# Mutating a nanobody against CutA1

A serine in a loop of the target sits at the centre of this site, with two of the starting nanobody's binding loops converging on it. The target is CutA1, a divalent ion tolerance protein from Methanococcus voltae. All structures here are computed, and each rise or fall in binding reflects how a structure prediction rates that variant's interface, with nothing measured.

Target: MILIYSTFPSLNSAKSISELLLEKKLIFCANFWEHNSLYLGKTSDTLDYNEKILKNMDDGNSQIITSYEVGVVYKTSSKNWNELCNLFSEIHPYSTPILLKINVEELNSEFKEHLSNYGFK

Starting nanobody: QVQLVEYGGGSVQAGGYLRLSCVASGSIFKTHNMGWYRQAPGKERELVASITRKDYPNYADSVKGRFTISRDNAKNTVYLQMNSLKPEDTAVYYCAALPATPYDPGYWGQGTQVTVSS

Folding the sequences together gives this model.
Amino acid sequence: MILIYSTFPSLNSAKSISELLLEKKLIFCANFWEHNSLYLGKTSDTLDYNEKILKNMDDGNSQIITSYEVGVVYKTSSKNWNELCNLFSEIHPYSTPILLKINVEELNSEFKEHLSNYGFK
Amino acid sequence: QVQLVEYGGGSVQAGGYLRLSCVASGSIFKTHNMGWYRQAPGKERELVASITRKDYPNYADSVKGRFTISRDNAKNTVYLQMNSLKPEDTAVYYCAALPATPYDPGYWGQGTQVTVSS
Repeated sequence: MILIYSTFPSLNSAKSISELLLEKKLIFCANFWEHNSLYLGKTSDTLDYNEKILKNMDDGNSQIITSYEVGVVYKTSSKNWNELCNLFSEIHPYSTPILLKINVEELNSEFKEHLSNYGFK
Repeated sequence: QVQLVEYGGGSVQAGGYLRLSCVASGSIFKTHNMGWYRQAPGKERELVASITRKDYPNYADSVKGRFTISRDNAKNTVYLQMNSLKPEDTAVYYCAALPATPYDPGYWGQGTQVTVSS
């Protein structure tokens, strides 16, 4: 079993893509949540629609930006990783999205059996 | 220099149709997925439709089945075909280049007004 972490610009895109992945049986589950991110940007950068300057830095060249995002965690089998990466290159709203593969060391035996009933391990 | 220019806005009666187009500078069109946002008076800007560089579309629930997004890579142009228009679709529509990564900026045009009268 692996988890795949990604972020999406909107709730609709996270939901729509998760539904597609479930229909293709490439994931068992998608958990997603709206959140804000803080990150370092340059004062010369153009802000996106869901970005705001939280703070200008004392160096005069950088700023802390806050943005709205939707985080998603997919539960799936390790064998689906390459297919999911290829599919995300076609369908993800970001052209260069974050995709983090997280290996699950152990999970409870009852849930492991539940996953195997749906063809995931 | 990033430039996105919208065309095709206007006024139409409910049940009518409009086609918006957006011409983007070529470097942006090659590196960014494209979309359409709209903003009604007193409301936040919302993503209406997006399309990836590999022609995969996504739609807001409110427009599914009525709107179609498409792109023409040879002309660096993205289109929004809007059918079965409702008064609730009245807004300024913005062409957008979506951010390449979650931490990079996106871009948008000046917008075009769409007005749907009942």

Numbering runs sequentially along each chain and follows no antibody scheme. The serine is target S95, in the loop from H92 to T96. At the start, binder T31 and N33 in CDR1 and A100 in CDR3 hydrogen-bond to this loop. CDR2 lies against the target's helical residues S13, S16, L20, E90 and I91, while framework residues surround target Y49. Each mutant is made from the working design, the best so far, and compared with it.

## 1. P102N

With P102N in CDR3, computed binding goes down. The proline rests against target Y94 and I98, whereas the asparagine mutant cannot be placed reliably. A flexible, polar residue probably gives up both nonpolar contact and a restraint on the loop.

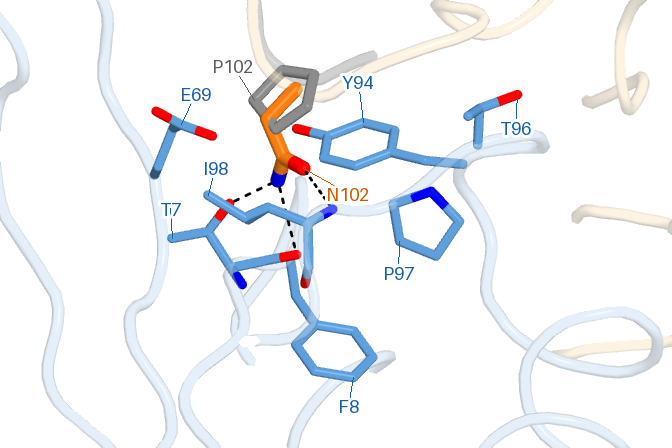
P102N near target Y94, T96 and I98, with the old side chain gray, the new one orange and target residues blue. Each close-up shows one of several predicted models, with close polar atoms joined by dashes; only those that persist from model to model count as bonds in the text.

## 2. N58S

N58S in CDR2 improves the modelled interface and becomes the working design. The asparagine touches target S13 and hydrogen-bonds to S16, while the serine has no consistent partner. Binder R53 gains contact with target S95, but binder Y56 leaves target L20 and binder W108 leaves target Y49. These contacts do not readily explain the gain.

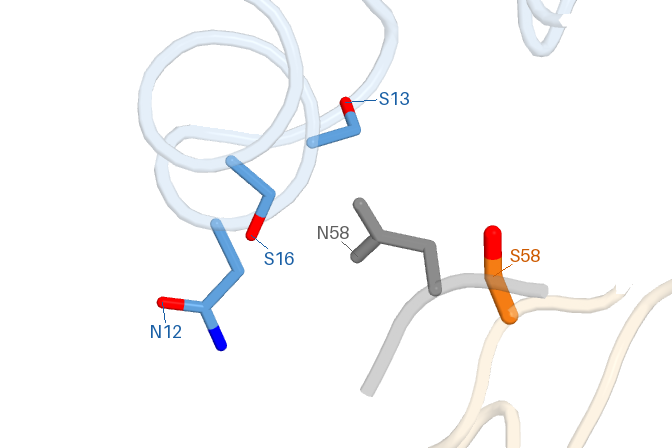
N58S beside target N12, S13 and S16.

## 3. P105E

P105E in CDR3 is expected to hurt badly. The proline lies against target D45, and with glutamate the complex has no dependable arrangement. Putting one carboxylate beside another is a plausible cause, as is loosening the loop.

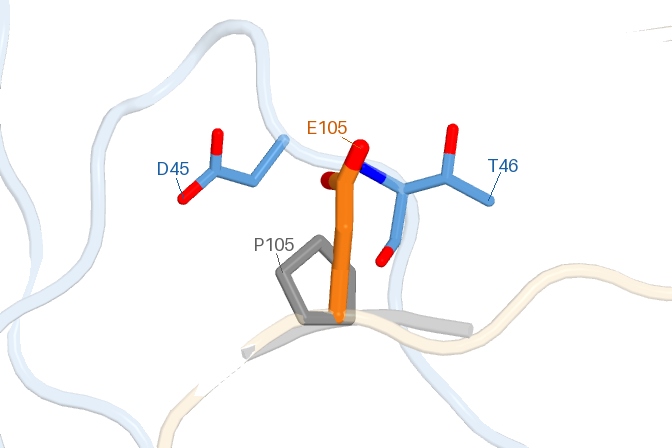
P105E beside target D45 and T46.

## 4. T52W/Y56V/P102I

Computed binding falls steeply with T52W/Y56V/P102I, and the docking becomes uncertain. In the working design, CDR2's T52 hydrogen-bonds to the backbone of target E90 and touches E90 and I91. Binder Y56 also covers target I91, and binder P102 meets target Y94 and I98. Tryptophan may crowd the threonine's niche, but the three changes cannot be separated.

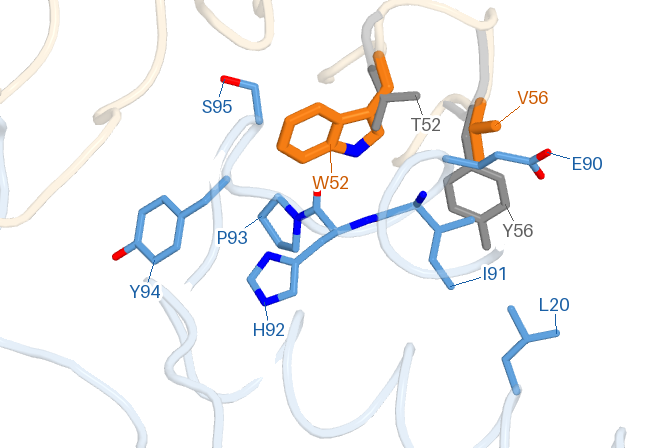
T52W and Y56V laid onto the earlier design's pose, near target L20, E90 and I91.

## 5. T52P

Under T52P the modelled interface deteriorates sharply, leaving no trustworthy placement. Proline lacks a hydroxyl to offer the backbone of target E90, and it may also distort CDR2. This single change suggests that the small, hydrogen-bonding threonine matters in its own right.

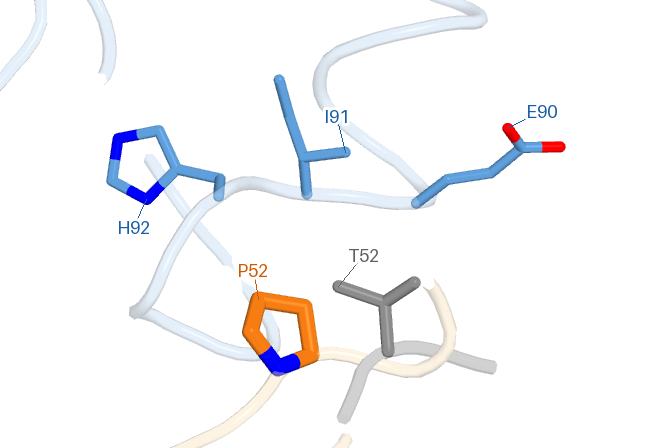
T52P beside target E90, I91 and H92.

## 6. R53F

R53F, also in CDR2, sends computed binding far down. The arginine lies along target S95 and hydrogen-bonds to its backbone. A phenyl ring cannot supply that bond, which may be why the mutant finds no settled position.

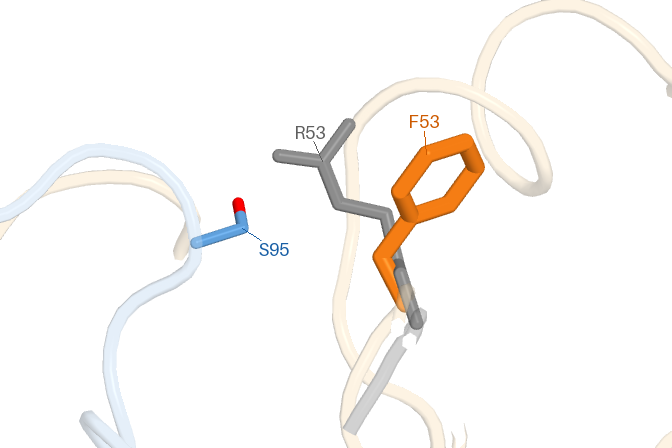
R53F beside target S95.

## 7. R53H/Y56V/T101E

R53H/Y56V/T101E is expected to do serious harm. The original residues contact target S95, I91 and T96 respectively, and the mutant's geometry is too uncertain to read. Histidine may be too short to stand in for arginine, though the smaller valine or the new charge in CDR3 could equally be responsible.

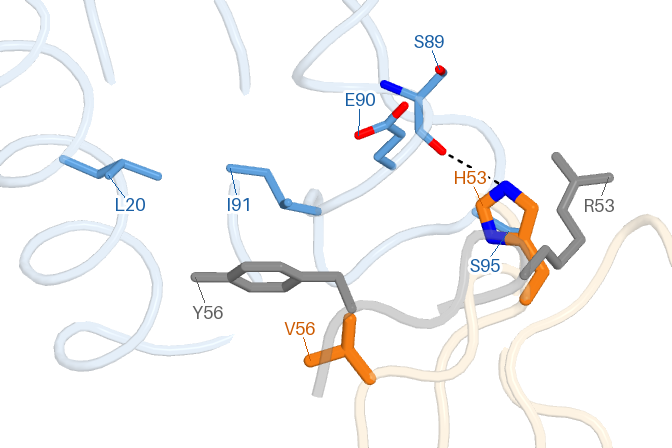
R53H and Y56V near target L20, E90, I91 and S95.

## 8. D104S

Computed binding goes up with D104S in CDR3, so the working design now carries S58 and S104. The aspartate only grazes target E51, and the serine is similarly distant from target Y39 and E51. With no firm new contact, the likeliest benefit is removing a negative charge near an acidic patch.

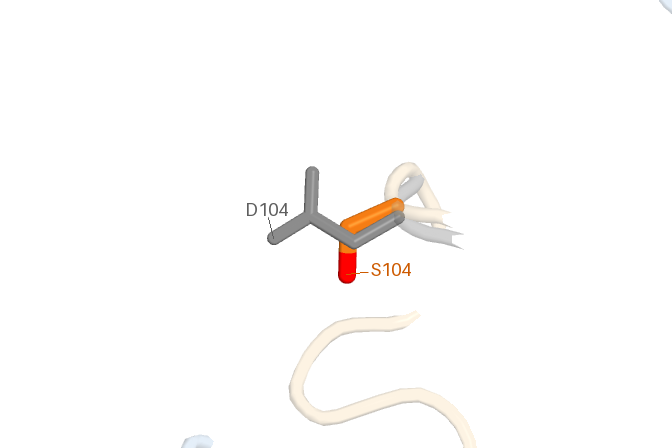
D104S, with no target residue close enough to be drawn.

## 9. N33Q/Y56G/P102D

The modelled interface deteriorates severely with N33Q/Y56G/P102D, and no reliable complex emerges. Binder N33 normally hydrogen-bonds to the backbone of target H92 and P93, and glutamine's extra length could misplace the amide. Glycine also removes the ring covering target I91, while aspartate puts a charge by target Y94 and I98. Any of these could contribute.

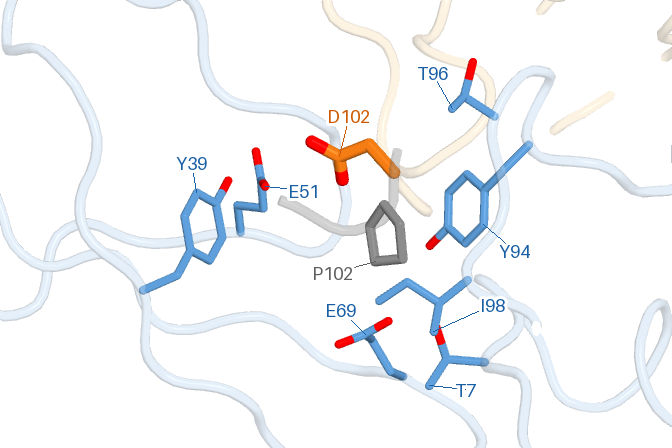
P102D laid onto the earlier design's pose, near target E69, Y94 and I98.

## 10. G106K

G106K in CDR3 brings a large drop in computed binding. The glycine just brushes target T46, and the lysine mutant has no well-defined docking. Nearby target D48 and E51 ought to suit a positive charge, so perhaps this loop, as it stands, cannot accommodate the long side chain.

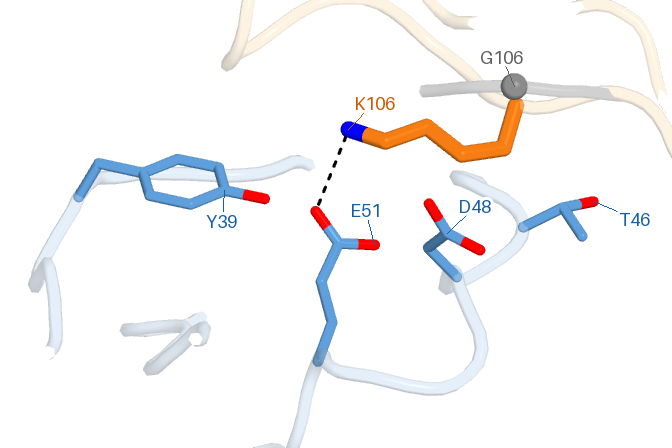
G106K near target Y39, T46, D48 and E51.

## 11. P99G

P99G in CDR3 is expected to hurt considerably. The proline presses against target D48, whereas glycine only skims target D48, Y94 and S95, and the nanobody shifts. Binder N33 gains contact with target P93 and hydrogen bonds to Y94 and S95. Meanwhile, binder T31 and A100 lose their bonds to target S95, and binder R53 no longer lies against it.

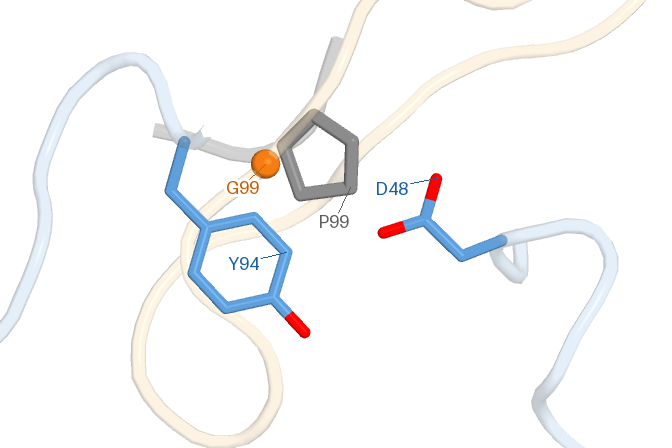
P99G near target D48 and Y94.

## 12. P99V

P99V leaves computed binding about level, and the working design stays as it is. Valine makes only faint contact with target D48 and Y94. The nanobody again shifts, with the same losses at target S95 and similar gains for binder N33. The rearrangement alone therefore cannot explain the glycine result; glycine may simply leave the loop too flexible.

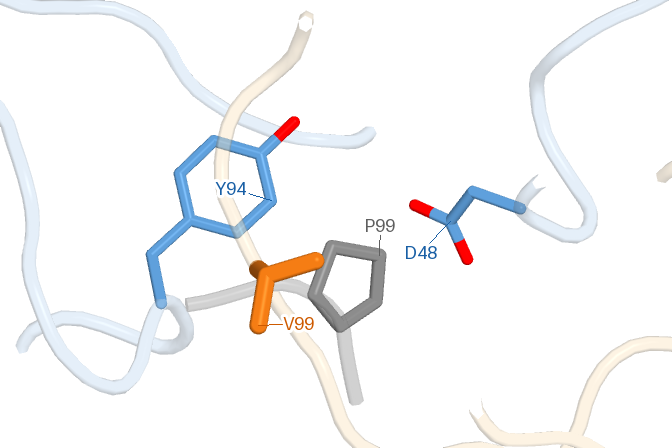
P99V near target D48 and Y94.

## 13. Y56F/T101N/Y103K

With Y56F/T101N/Y103K, the modelled interface deteriorates greatly. Binder F56 keeps the contact with target I91, and binder N101 hydrogen-bonds to target T96, which the threonine simply touches. Binder Y103 lies against target Y39 and I98, but its lysine replacement hardly reaches Y39.

Elsewhere, binder A100 gains a bond to target T96 and binder P102 meets target E69, while binder P105 leaves target D45. Losing the ring at 103 is a reasonable suspect, although that change is not isolated.

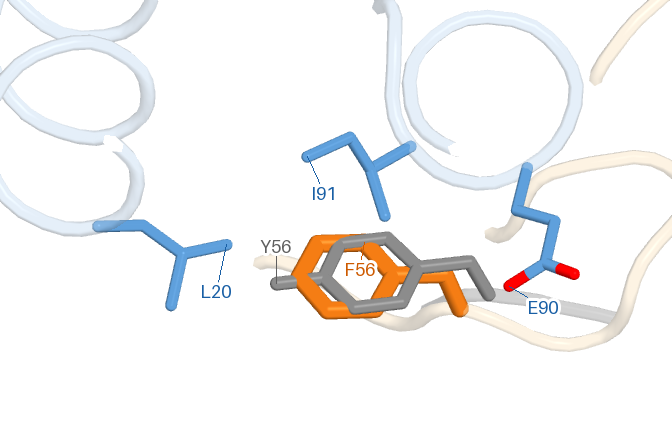
Y56F near target L20, E90 and I91.

## 14. S58L/P99D/G106K

S58L/P99D/G106K is expected to help, and all three changes enter the working design. Where serine has no steady partner, binder L58 reaches target S13, I17 and P93, a largely nonpolar patch that suits leucine. Binder D99 gives up the proline's contact with target D48 and only skirts Y94, S95 and T96. Binder K106 now runs along target T46, L47 and D48 and forms a salt bridge with E51.

The nanobody shifts much as with the other changes at 99, with binder N33 gaining bonds to target Y94 and S95 as binder T31 and A100 lose theirs to S95. Since G106K alone is strongly unfavorable, replacing P99 may make room for the lysine, but the leucine could also account for the gain.

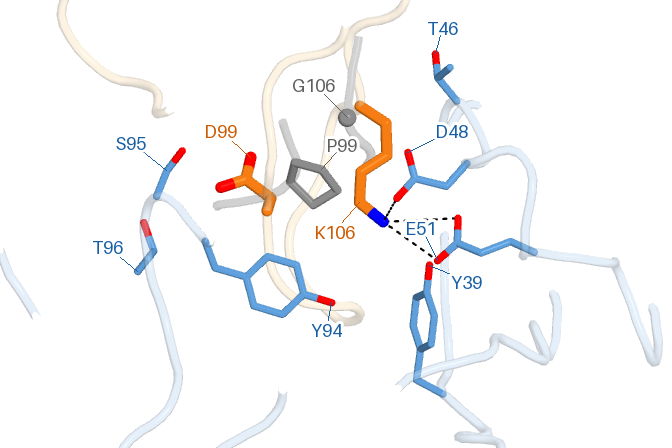
G106K and P99D near target T46, D48, E51, Y94 and S95.

## 15. Y56I/Y103A/S104N

Y56I/Y103A/S104N lowers computed binding. Binder Y56 now spans target L20 and I91, and isoleucine retains only I91. Alanine loses binder Y103's contact with target T96, while position 104 trades a faint approach to target D45 for one to T96. Binder K106 also comes away from target T46 and L47. The loss of aromatic surface probably contributes, though no one change can be blamed.

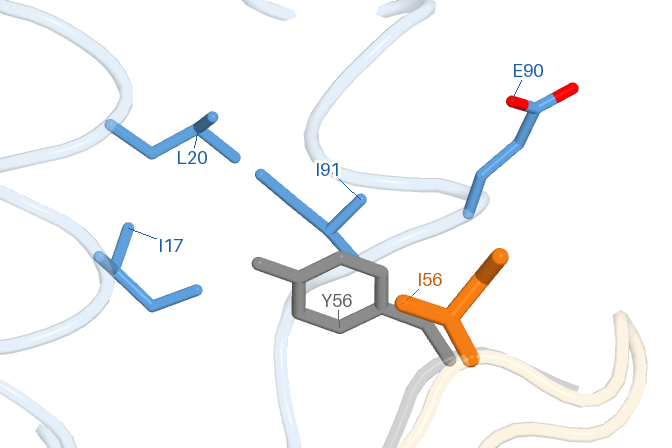
Y56I near target I17, L20, E90 and I91.

## 16. R53F/Y56F/L98M

R53F/Y56F/L98M is expected to hurt a great deal, and its placement is unresolved. In the working design, binder R53 bonds to the backbone of target S95, and binder Y56 covers target L20 and I91. CDR3's L98 sits against target P93 and Y94, with its backbone bonded to S95. R53F is damaging alone in an earlier background, so this result says little about the other two changes.

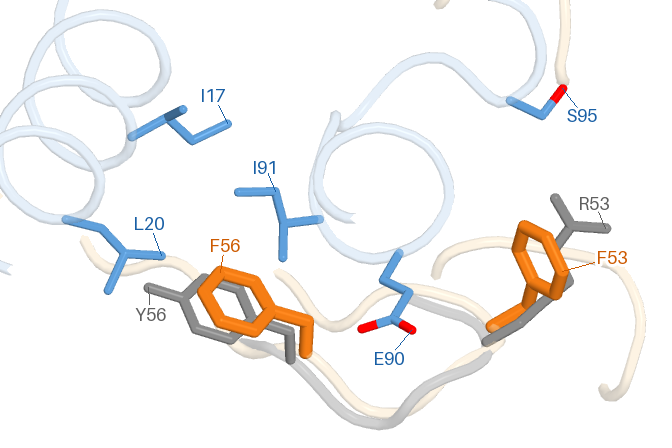
Y56F and R53F near target L20, I91 and S95.

## 17. H32W

The modelled interface deteriorates with H32W in CDR1. Histidine fits against target S95, while tryptophan scarcely reaches it. Binder D99 gains contact with target S95 and a hydrogen bond to T96, apparently without compensating. The larger ring may be unable to sit as close.

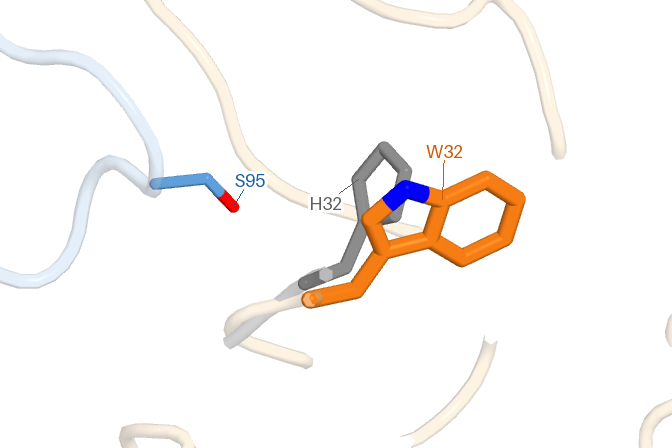
H32W beside target S95.

## 18. N33M/Y56E/S104R

For N33M/Y56E/S104R, computed binding plunges and the model offers no credible complex. Binder N33 bonds to the backbone of target H92, P93 and Y94, which methionine's side chain cannot reproduce. Glutamate at 56 brings charge to the nonpolar target L20 and I91, and arginine replaces a serine in loose contact with target D45. The first two look the more disruptive, but they are not tested separately.

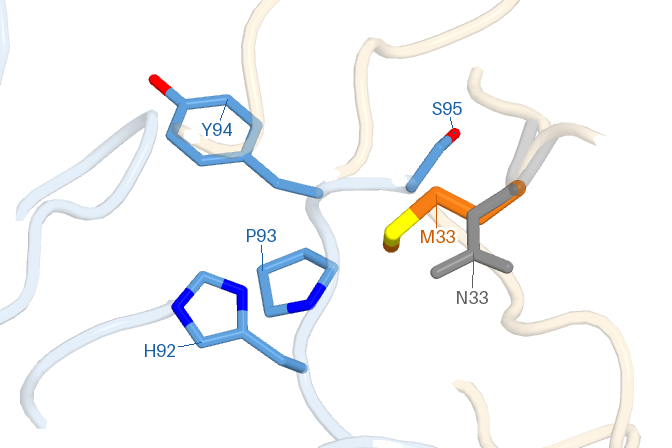
N33M laid onto the earlier design's pose, beside target H92, P93, Y94 and S95.

## The resulting design

The best design is mutant 14, which differs from the start by N58L/P99D/D104S/G106K. Its computed binding is far higher than the starting nanobody's, and its interface is predicted with confidence.

Final nanobody: QVQLVEYGGGSVQAGGYLRLSCVASGSIFKTHNMGWYRQAPGKERELVASITRKDYPLYADSVKGRFTISRDNAKNTVYLQMNSLKPEDTAVYYCAALDATPYSPKYWGQGTQVTVSS

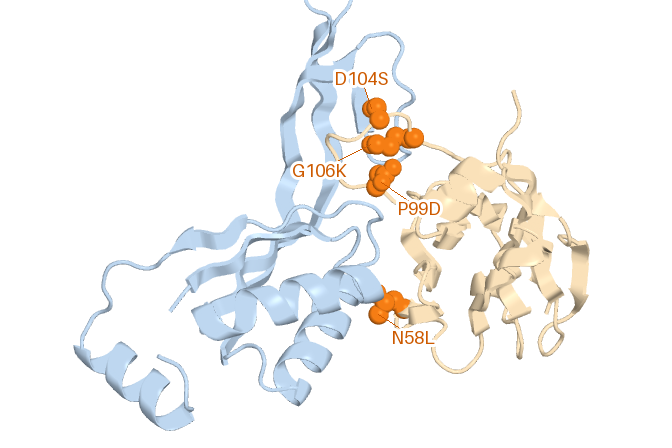
The final complex, with the target pale blue, the binder pale orange and the side chains that differ from the start as orange spheres.

## What this target wants

The predictions favor a binder that hydrogen-bonds to the target's exposed backbone from E90 to S95, here through binder N33, T52, R53 and the backbone of L98. Single changes support keeping a small hydroxyl residue at 52, arginine at 53, a modest ring at 32, and prolines at 102 and 105. The evidence for N33 comes only from its contacts and from combined changes.

Around that core, the favored design puts binder Y56 over target L20 and I91, binder L58 against target I17 and P93, and binder Y103 on target T96, although none of these is isolated by a single change. Binder T101 bonds to target Y39, S67 and E69, and framework R45 and W108 flank target Y49.

Near the target's acidic D45, D48 and E51, the predictions favor a neutral serine at binder position 104 and disfavor glutamate at 105. Lysine at 106 pairs with target E51, but is favored only alongside L58 and D99. Glycine at 99 is best avoided, as is trading the core's backbone-binding side chains for nonpolar ones.